Client: The target is thiamine diphosphokinase from a Marinimicrobia bacterium.

Target sequence: MKSLFKSPIVILVNGLFPTSPAPLEILENAGTVICTDGAINKLEKLDLIPHIIIGDLDSKDIHIEFKGLIVRDTNQYNTDLEKALGWAVMNNVKRLTILGATGLREDMTLANHYILFDYYDKIEIKMITDYHTISCHKGKQSFHSSPGKNISLFVKDYDTTVSTINLKYSLNKSLLDPSSRAISNESLTDNFEVDSSGPILVFKDHLES

Starting minibinder: FPPLEANARHVGFYNVEIDLNGPDGPTVYGNRYRKDGSLIEKVKLEGKFKTFDEIKAAAQKALDIVEARLS

Predicted complex (target, then binder):
């Protein structure tokens, strides 16, 4: 059980299944795949078998052959993504990628972004879509990038100050609100830095082929 | 557990199930199946498991039981 979590670790949620090369390559090269309830059937299209299924699971809903760990959690307060993240934290996972978390229901997509604010200080998370790599942090963090990359910033709190290095629209201890005011910034070089007094979401366009 | 037995279709397969909300608290099962997916046995681990360390240890015992019966 202690060696169950072989890196890279991926949580697959039941939103839109990835279609671009970057998230698909991550999924195919994962050491451990955790599927939330209902996502397992999507993996069959790629001849992939998850290592862990987690959710409120009904035994009638598991009609296909599954080899691995089943974690049944019927907590009505938490989403399946929160259950999977909680399980990962309890098993001392330090870093993981979330796939398939966006693109269907808008309410679930928004909720999954708020969940990043809840977990940024417990585990290092990248939420990867066909378009973006999304992370959450507090304090100073550097990012790999390239000139011209689209960068968007969102804060949760009304008292967050932000400073940036190597972004076209620079911030210098600037007060940001939870708003659209910091979307569509641009990386100037191969690296940029974001220093935030509170938790901040960073959306980075990833390379599309 | 990675699904290490992808090539073991001839002998069936197994999984471990953790039910966090069992009527007497967390419950751990080792499940063993025929190649066609039908259940051969469902082994419930005896005891009460409250901490995640206890649940993980029970899951390892369940794995050891069902794995031994495939060998």
């Amino acid at each position: 059980m202690k060696s169950l979590f072989k890196s890279p670790i991926v949580i697959l949620v039941n939103g839109l299944f990835p279609t671009s090369p970057a998230p698909l390559e991550i999924l195919e090269n994962a050491g451990t795949v955790i599927c939330t309830d209902g996502a397992i059937n999507k993996l069959e299209k790629l001849d992939l078998i998850p290592h862990i299924i987690i959710g409120d699971l009904d035994s009638k809903d598991i009609h296909i052959e599954f080899k691995g760990l089943i974690v049944r959690d019927t907590n009505q307060y938490n989403t399946d993504l929160e259950k999977a993240l909680g399980w990962a934290v309890m098993n001392n996972v330090k870093r993981l990628t979330i796939l398939g978390a966006t693109g269907l229901r808008e309410d679930m997509t928004l909720a999954n972004h708020y969940i990043l604010f809840d977990y940024y200080d417990k585990i290092e998370i990248k939420m990867i879509t066909d378009y973006h790599t999304i992370s959450c942090h507090k304090g100073k963090q550097s990012f790999h990038s390239s000139p011209g990359k689209n960068i968007s910033l969102f804060v949760k709190d009304y008292d967050t100050t932000v400073s940036t290095i190597n972004l076209k629209y620079s911030l210098n201890k600037s007060l940001l609100d939870p708003s659209s005011r910091a979307i569509s910034n641009e990386s100037l070089t191969d690296n940029f830095e974001v220093d935030s007094s509170g938790p901040i979401l960073v959306f980075k366009d990833h390379l599309e082929s | 557990f990675p699904p290490l037995e992808a090539n073991a279709r001839h002998v069936g397969f197994y999984n471990v199930e953790i039910d966090l909300n069992g009527p007497d608290g967390p419950t751990v099962y080792g499940n063993r199946y025929r190649k066609d997916g039908s259940l051969i046995e469902k082994v419930k681990l005896e005891g009460k498991f409250k901490t995640f360390d206890e649940i993980k240890a029970a899951a390892q015992k369940a794995l050891d039981i069902v794995e031994a019966r495939l060998s």

Every structure and binding outcome here is computed, not measured.

Is the E17V+K35A candidate a weaker or stronger partner for the target?

Consultant: Apparently neither, by prediction, so the start remains the working design. Valine still touches target I70 but loses E17's salt bridge to target R72. The binder shifts and its D19 takes over that bridge, perhaps compensating. Binder K35 only grazed target E65.

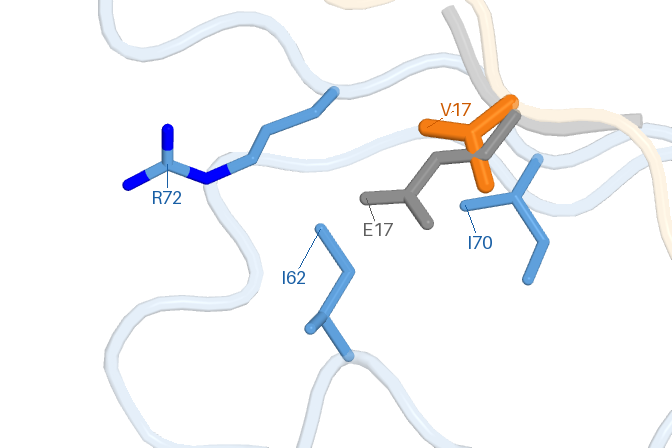
E17V near target I62, I70 and R72, with the old side chain gray, the new orange and target residues blue. The close-ups each come from a single predicted structure, whose polar contacts are dashed; some don't hold up in repeat predictions, and the text doesn't count them.

Client: Would F13H+E17W+L20D help or hurt the interaction?

Consultant: Hurt badly, the predictions say, leaving no reliable bound arrangement. Originally, binder F13 meets target E65, E17 pairs with target R72, and L20 lies against target V71 and D73. Aspartate might repel D73, but no mutation can be blamed individually.

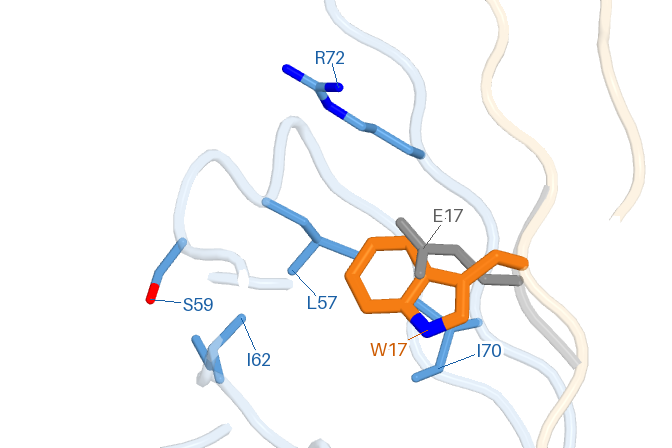
E17W with target L57, S59, I62, I70 and R72.

Client: Does K56R make it bind better?

Consultant: No, predicted binding stays about the same, so K56 stays. Lysine skims target M1 and N91, arginine only M1: a charge-preserving swap at the fringe.

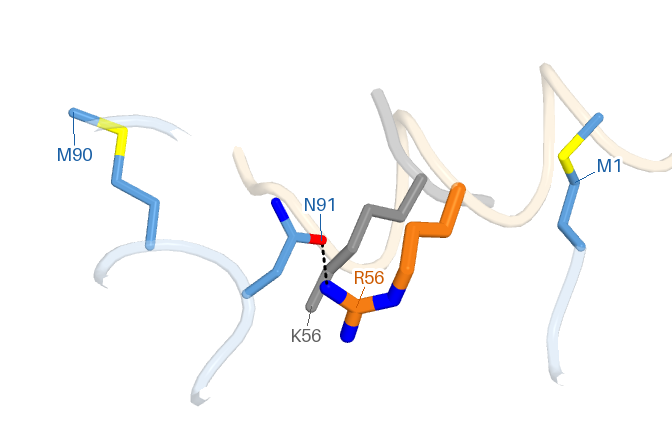
K56R with target M1, M90 and N91.

Client: Does V16I+L63I make this a weaker binder?

Consultant: No, a stronger one as modelled, and it becomes the working design. Binder position 16, on the first strand, keeps its backbone hydrogen bonds to target G68 and I70, and the larger isoleucine may fit target L69 more snugly. Helix position 63 makes no lasting contact either way, while binder N15 gains target K67. Neither mutation earns sole credit.

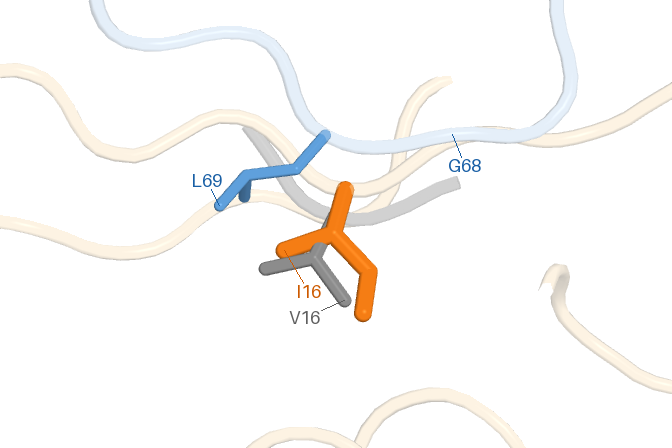
V16I with target G68 and L69.

Client: Does T27V+L39F hold onto the target as well as before?

Consultant: Yes, and even better in the prediction, so both carry forward. Binder loop residue L39 hardly reached target S59, whereas phenylalanine rests on target K60, plausibly using lysine's hydrocarbon stretch. Position 27, on the binder's second strand, stays off the interface. Binder F1 also gains target V33, L48 and I49, so the benefit may be partly indirect.

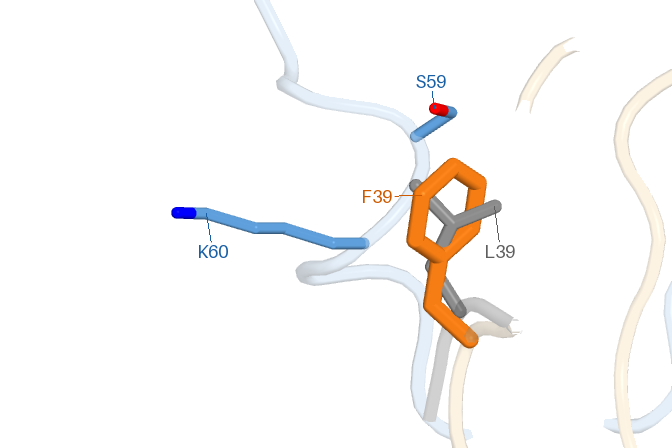
L39F with target S59 and K60.

Client: Is F1M+V11I+Y33F likely to gain or lose affinity?

Consultant: It is predicted to lose a great deal. The binder shifts, and its residue 1 trades target V33, L48, I49 and H51 for target L4. Without its hydroxyl, binder residue 33 loses a hydrogen bond to target S59's backbone. Binder position 11 has no stable contact, and binder K42 approaches the similarly positive target R72.

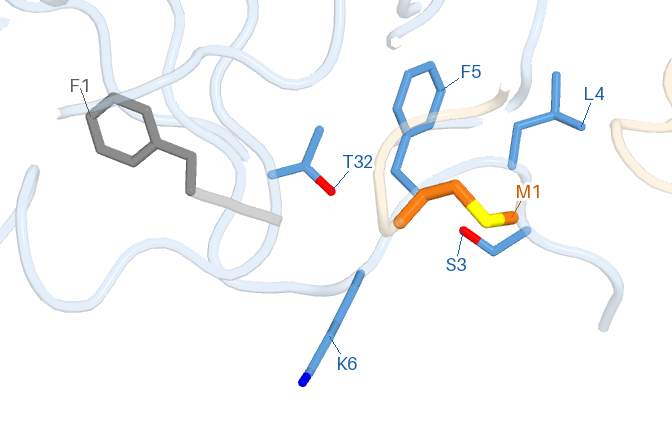
F1M with target S3, L4, F5, K6 and T32, the old binder overlaid on the new pose.

Client: Is I18K+N21H+T51K a weaker or stronger partner?

Consultant: Far weaker, it appears from the prediction, with no dependable placement. Binder I18 normally covers target L69 within the paired strands, N21 hydrogen-bonds to target T74, and T51 brushes target M1 and S3. Burying a charge at 18 is a plausible, unisolated cause.

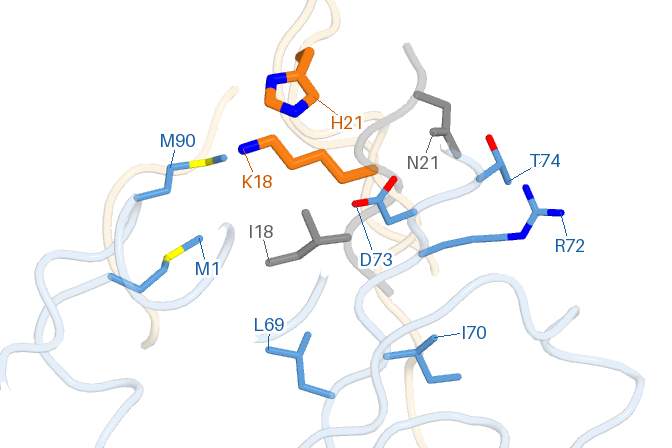
I18K+N21H overlaid on the earlier pose, near target L69, I70, R72 and T74.

Client: Would F1M+V11I alone help or hurt?

Consultant: Hurt severely, as computed, so the earlier loss doesn't require Y33F. Methionine leaves F1's hydrophobic patch, just grazing target H51, and I11 stays out of contact. The binder shifts, breaking I16's backbone bond to target G68 and D19's salt bridge to target R72.

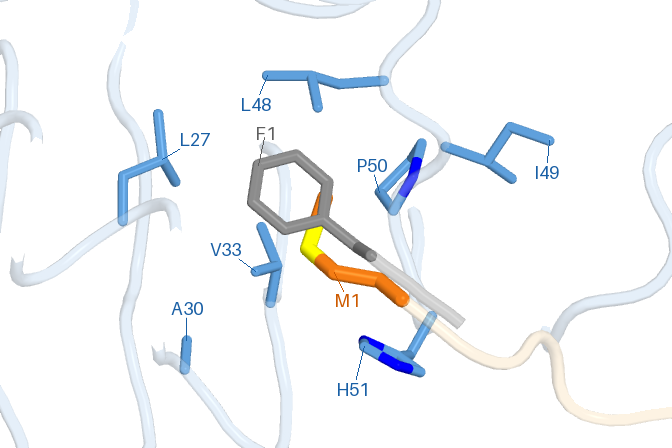
F1M near target V33, L48, I49 and H51.

Client: Does F1M+P2E+I55M improve binding?

Consultant: Yes, predicted binding goes up, making this the working design. Binder M1 retains target V33 and H51, while E2 keeps the backbone bond to H51 and adds a salt bridge with target K6. Helix residue 55 still touches target M1. F1M is therefore tolerable here: either its companions compensate, or V11I drove the earlier losses.

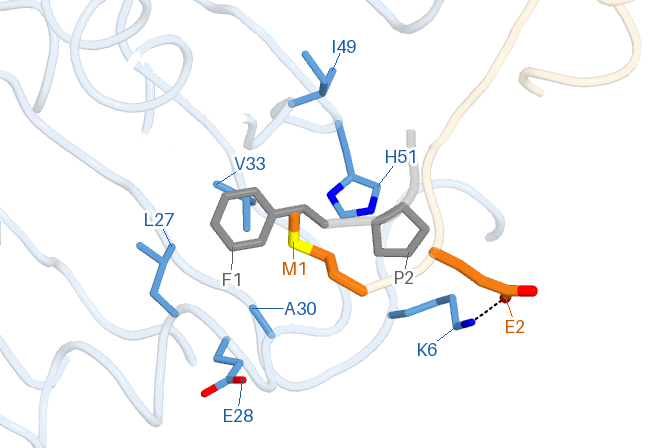
F1M+P2E near target K6, V33, I49 and H51.

Client: Does M1L+F39I weaken the binder?

Consultant: Yes, it is predicted to be weaker. Binder residue 1 lets go of target V33 and H51, and residue 39 of target K60. Binder Y33's bond to target S59 also disappears. Both replacements are hydrophobic, suggesting that shape and reach matter too.

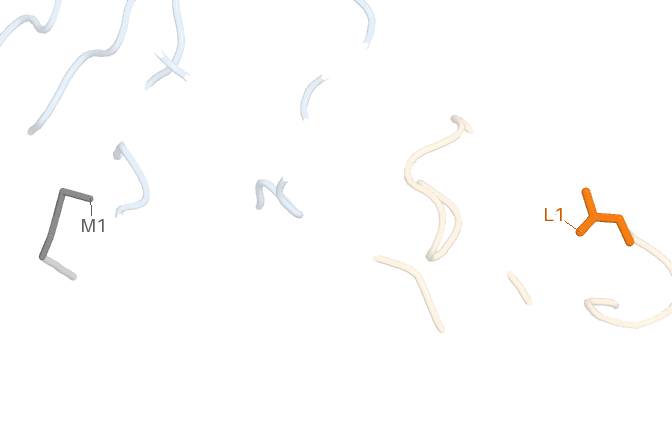
M1L, the old binder overlaid on the new pose, with no target residue close enough to draw.

Client: Does H10D hold on as well as the working design?

Consultant: No, it is expected to hold less well. It adds negative charge to a binder loop, but neither residue steadily touches the target, so contacts don't explain the loss.

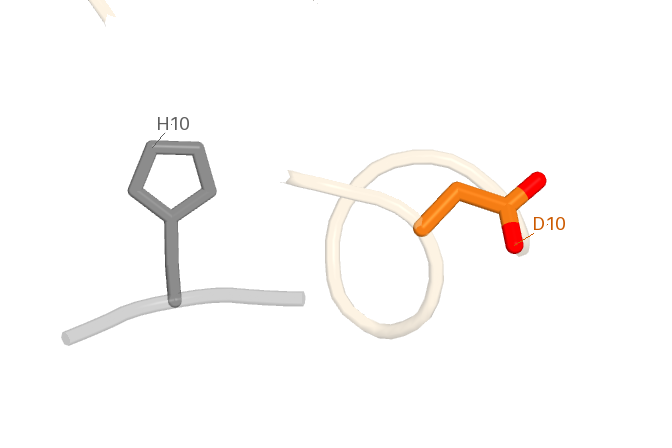
H10D, the old binder overlaid on the new pose, with no target residue in drawing range.

Client: Assess whether R32P is likely to gain or lose affinity.

Consultant: Likely to gain, by prediction, and it joins the working design. Neither residue at this second-strand position engages the target. Elsewhere, binder M1 gains target G68 and L69, and binder P3 gains target K67, while binder N15, E17 and F52 each lose a contact. Proline may reshape the backbone, though that is inference.

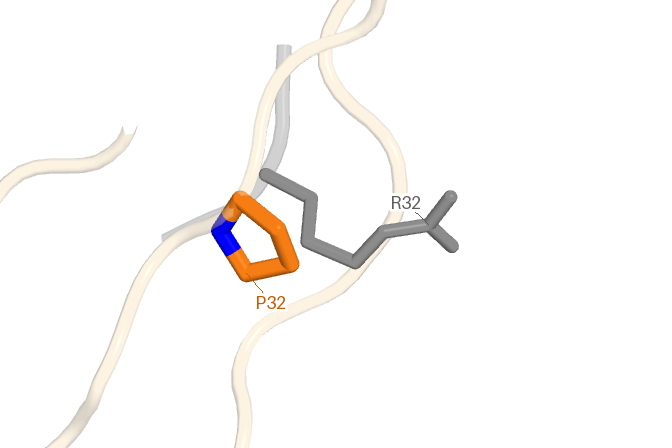
R32P, with no target residue near enough to show.

Client: Is D53E a weaker or stronger partner?

Consultant: Apparently neither, as modelled, so D53 stays. The longer glutamate reaches from the helix to hydrogen-bond with target S3, and binder D19 pairs with target R72. Such polar contacts may only repay the cost of displacing water.

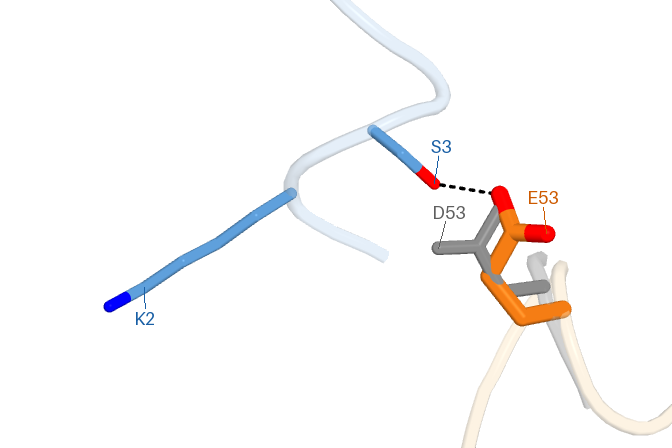
D53E with target K2 and S3.

Client: Would F13W help or hurt?

Consultant: Neither, really, in the predictions, so F13 stays. Both rings lie against target E65 and K67, so the extra bulk finds no new partner. Binder D19 gains a bridge to target R72, while Y33 loses its bond to target S59.

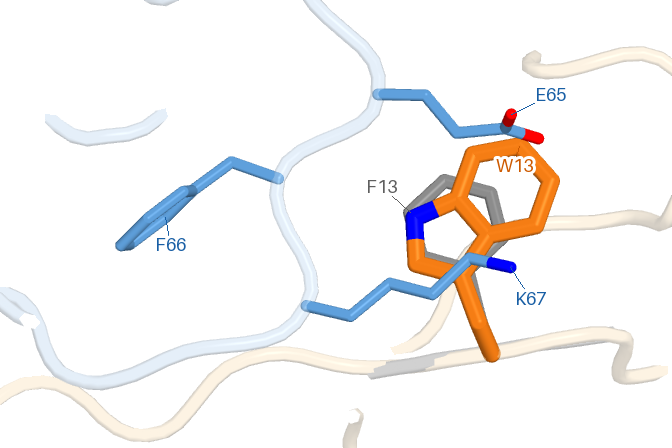
F13W with target E65, F66 and K67.

Client: Does N31Y make it bind better?

Consultant: No, predicted binding is far worse. Binder N31, on the second strand, hydrogen-bonds to target S59; tyrosine meets target H63 instead. Binder E17 and Y33 also lose their bonds to S59, and F39 leaves target K60. The ring probably crowds this polar cluster.

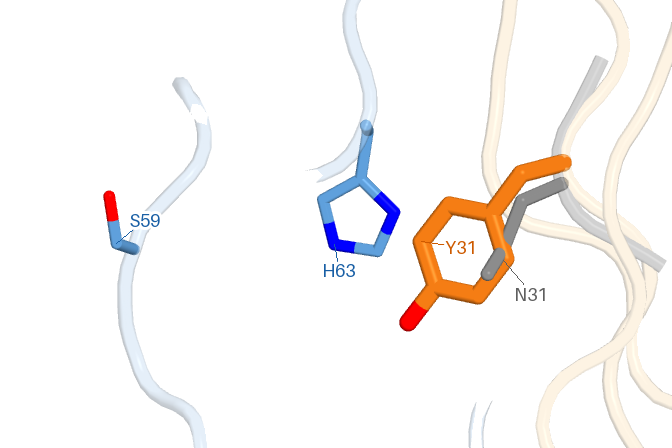
N31Y with target S59 and H63.

Client: Which design comes out best?

Consultant: The one carrying F1M+P2E+V16I+T27V+R32P+L39F+I55M+L63I, predicted to bind far better than the start, with a confidently modelled interface.

Final sequence: MEPLEANARHVGFYNIEIDLNGPDGPVVYGNPYRKDGSFIEKVKLEGKFKTFDEMKAAAQKAIDIVEARLS

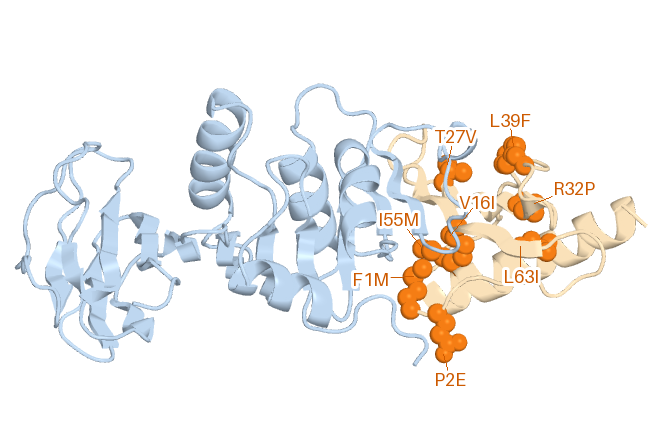
The final complex, target pale blue and binder pale orange, with side chains changed from the start as orange spheres.

Client: What does this target want from a binder?

Consultant: The predictions favor a strand whose backbone, at binder positions 16, 18 and 20, pairs with target G68, I70 and R72. Hydrophobic side chains suit it: isoleucines at 16 and 18 against target L69, and leucine at 20 against target V71 and W87. Flanking asparagines at 15 and 21 hydrogen-bond to target F66 and T74.

They also favor polar binder residues E17, N31, Y33 and K42 around target S59, aromatic rings at binder 13 and 39 against target K67 and K60 respectively, and proline at binder 32. The binder's N-terminal loop covers target K67 to L69.

They disfavor bulky tyrosine at binder 31 and aspartate at 10. Charges at 18 or 20, V11I and M1L+F39I also look risky, although that evidence comes only from combined mutations.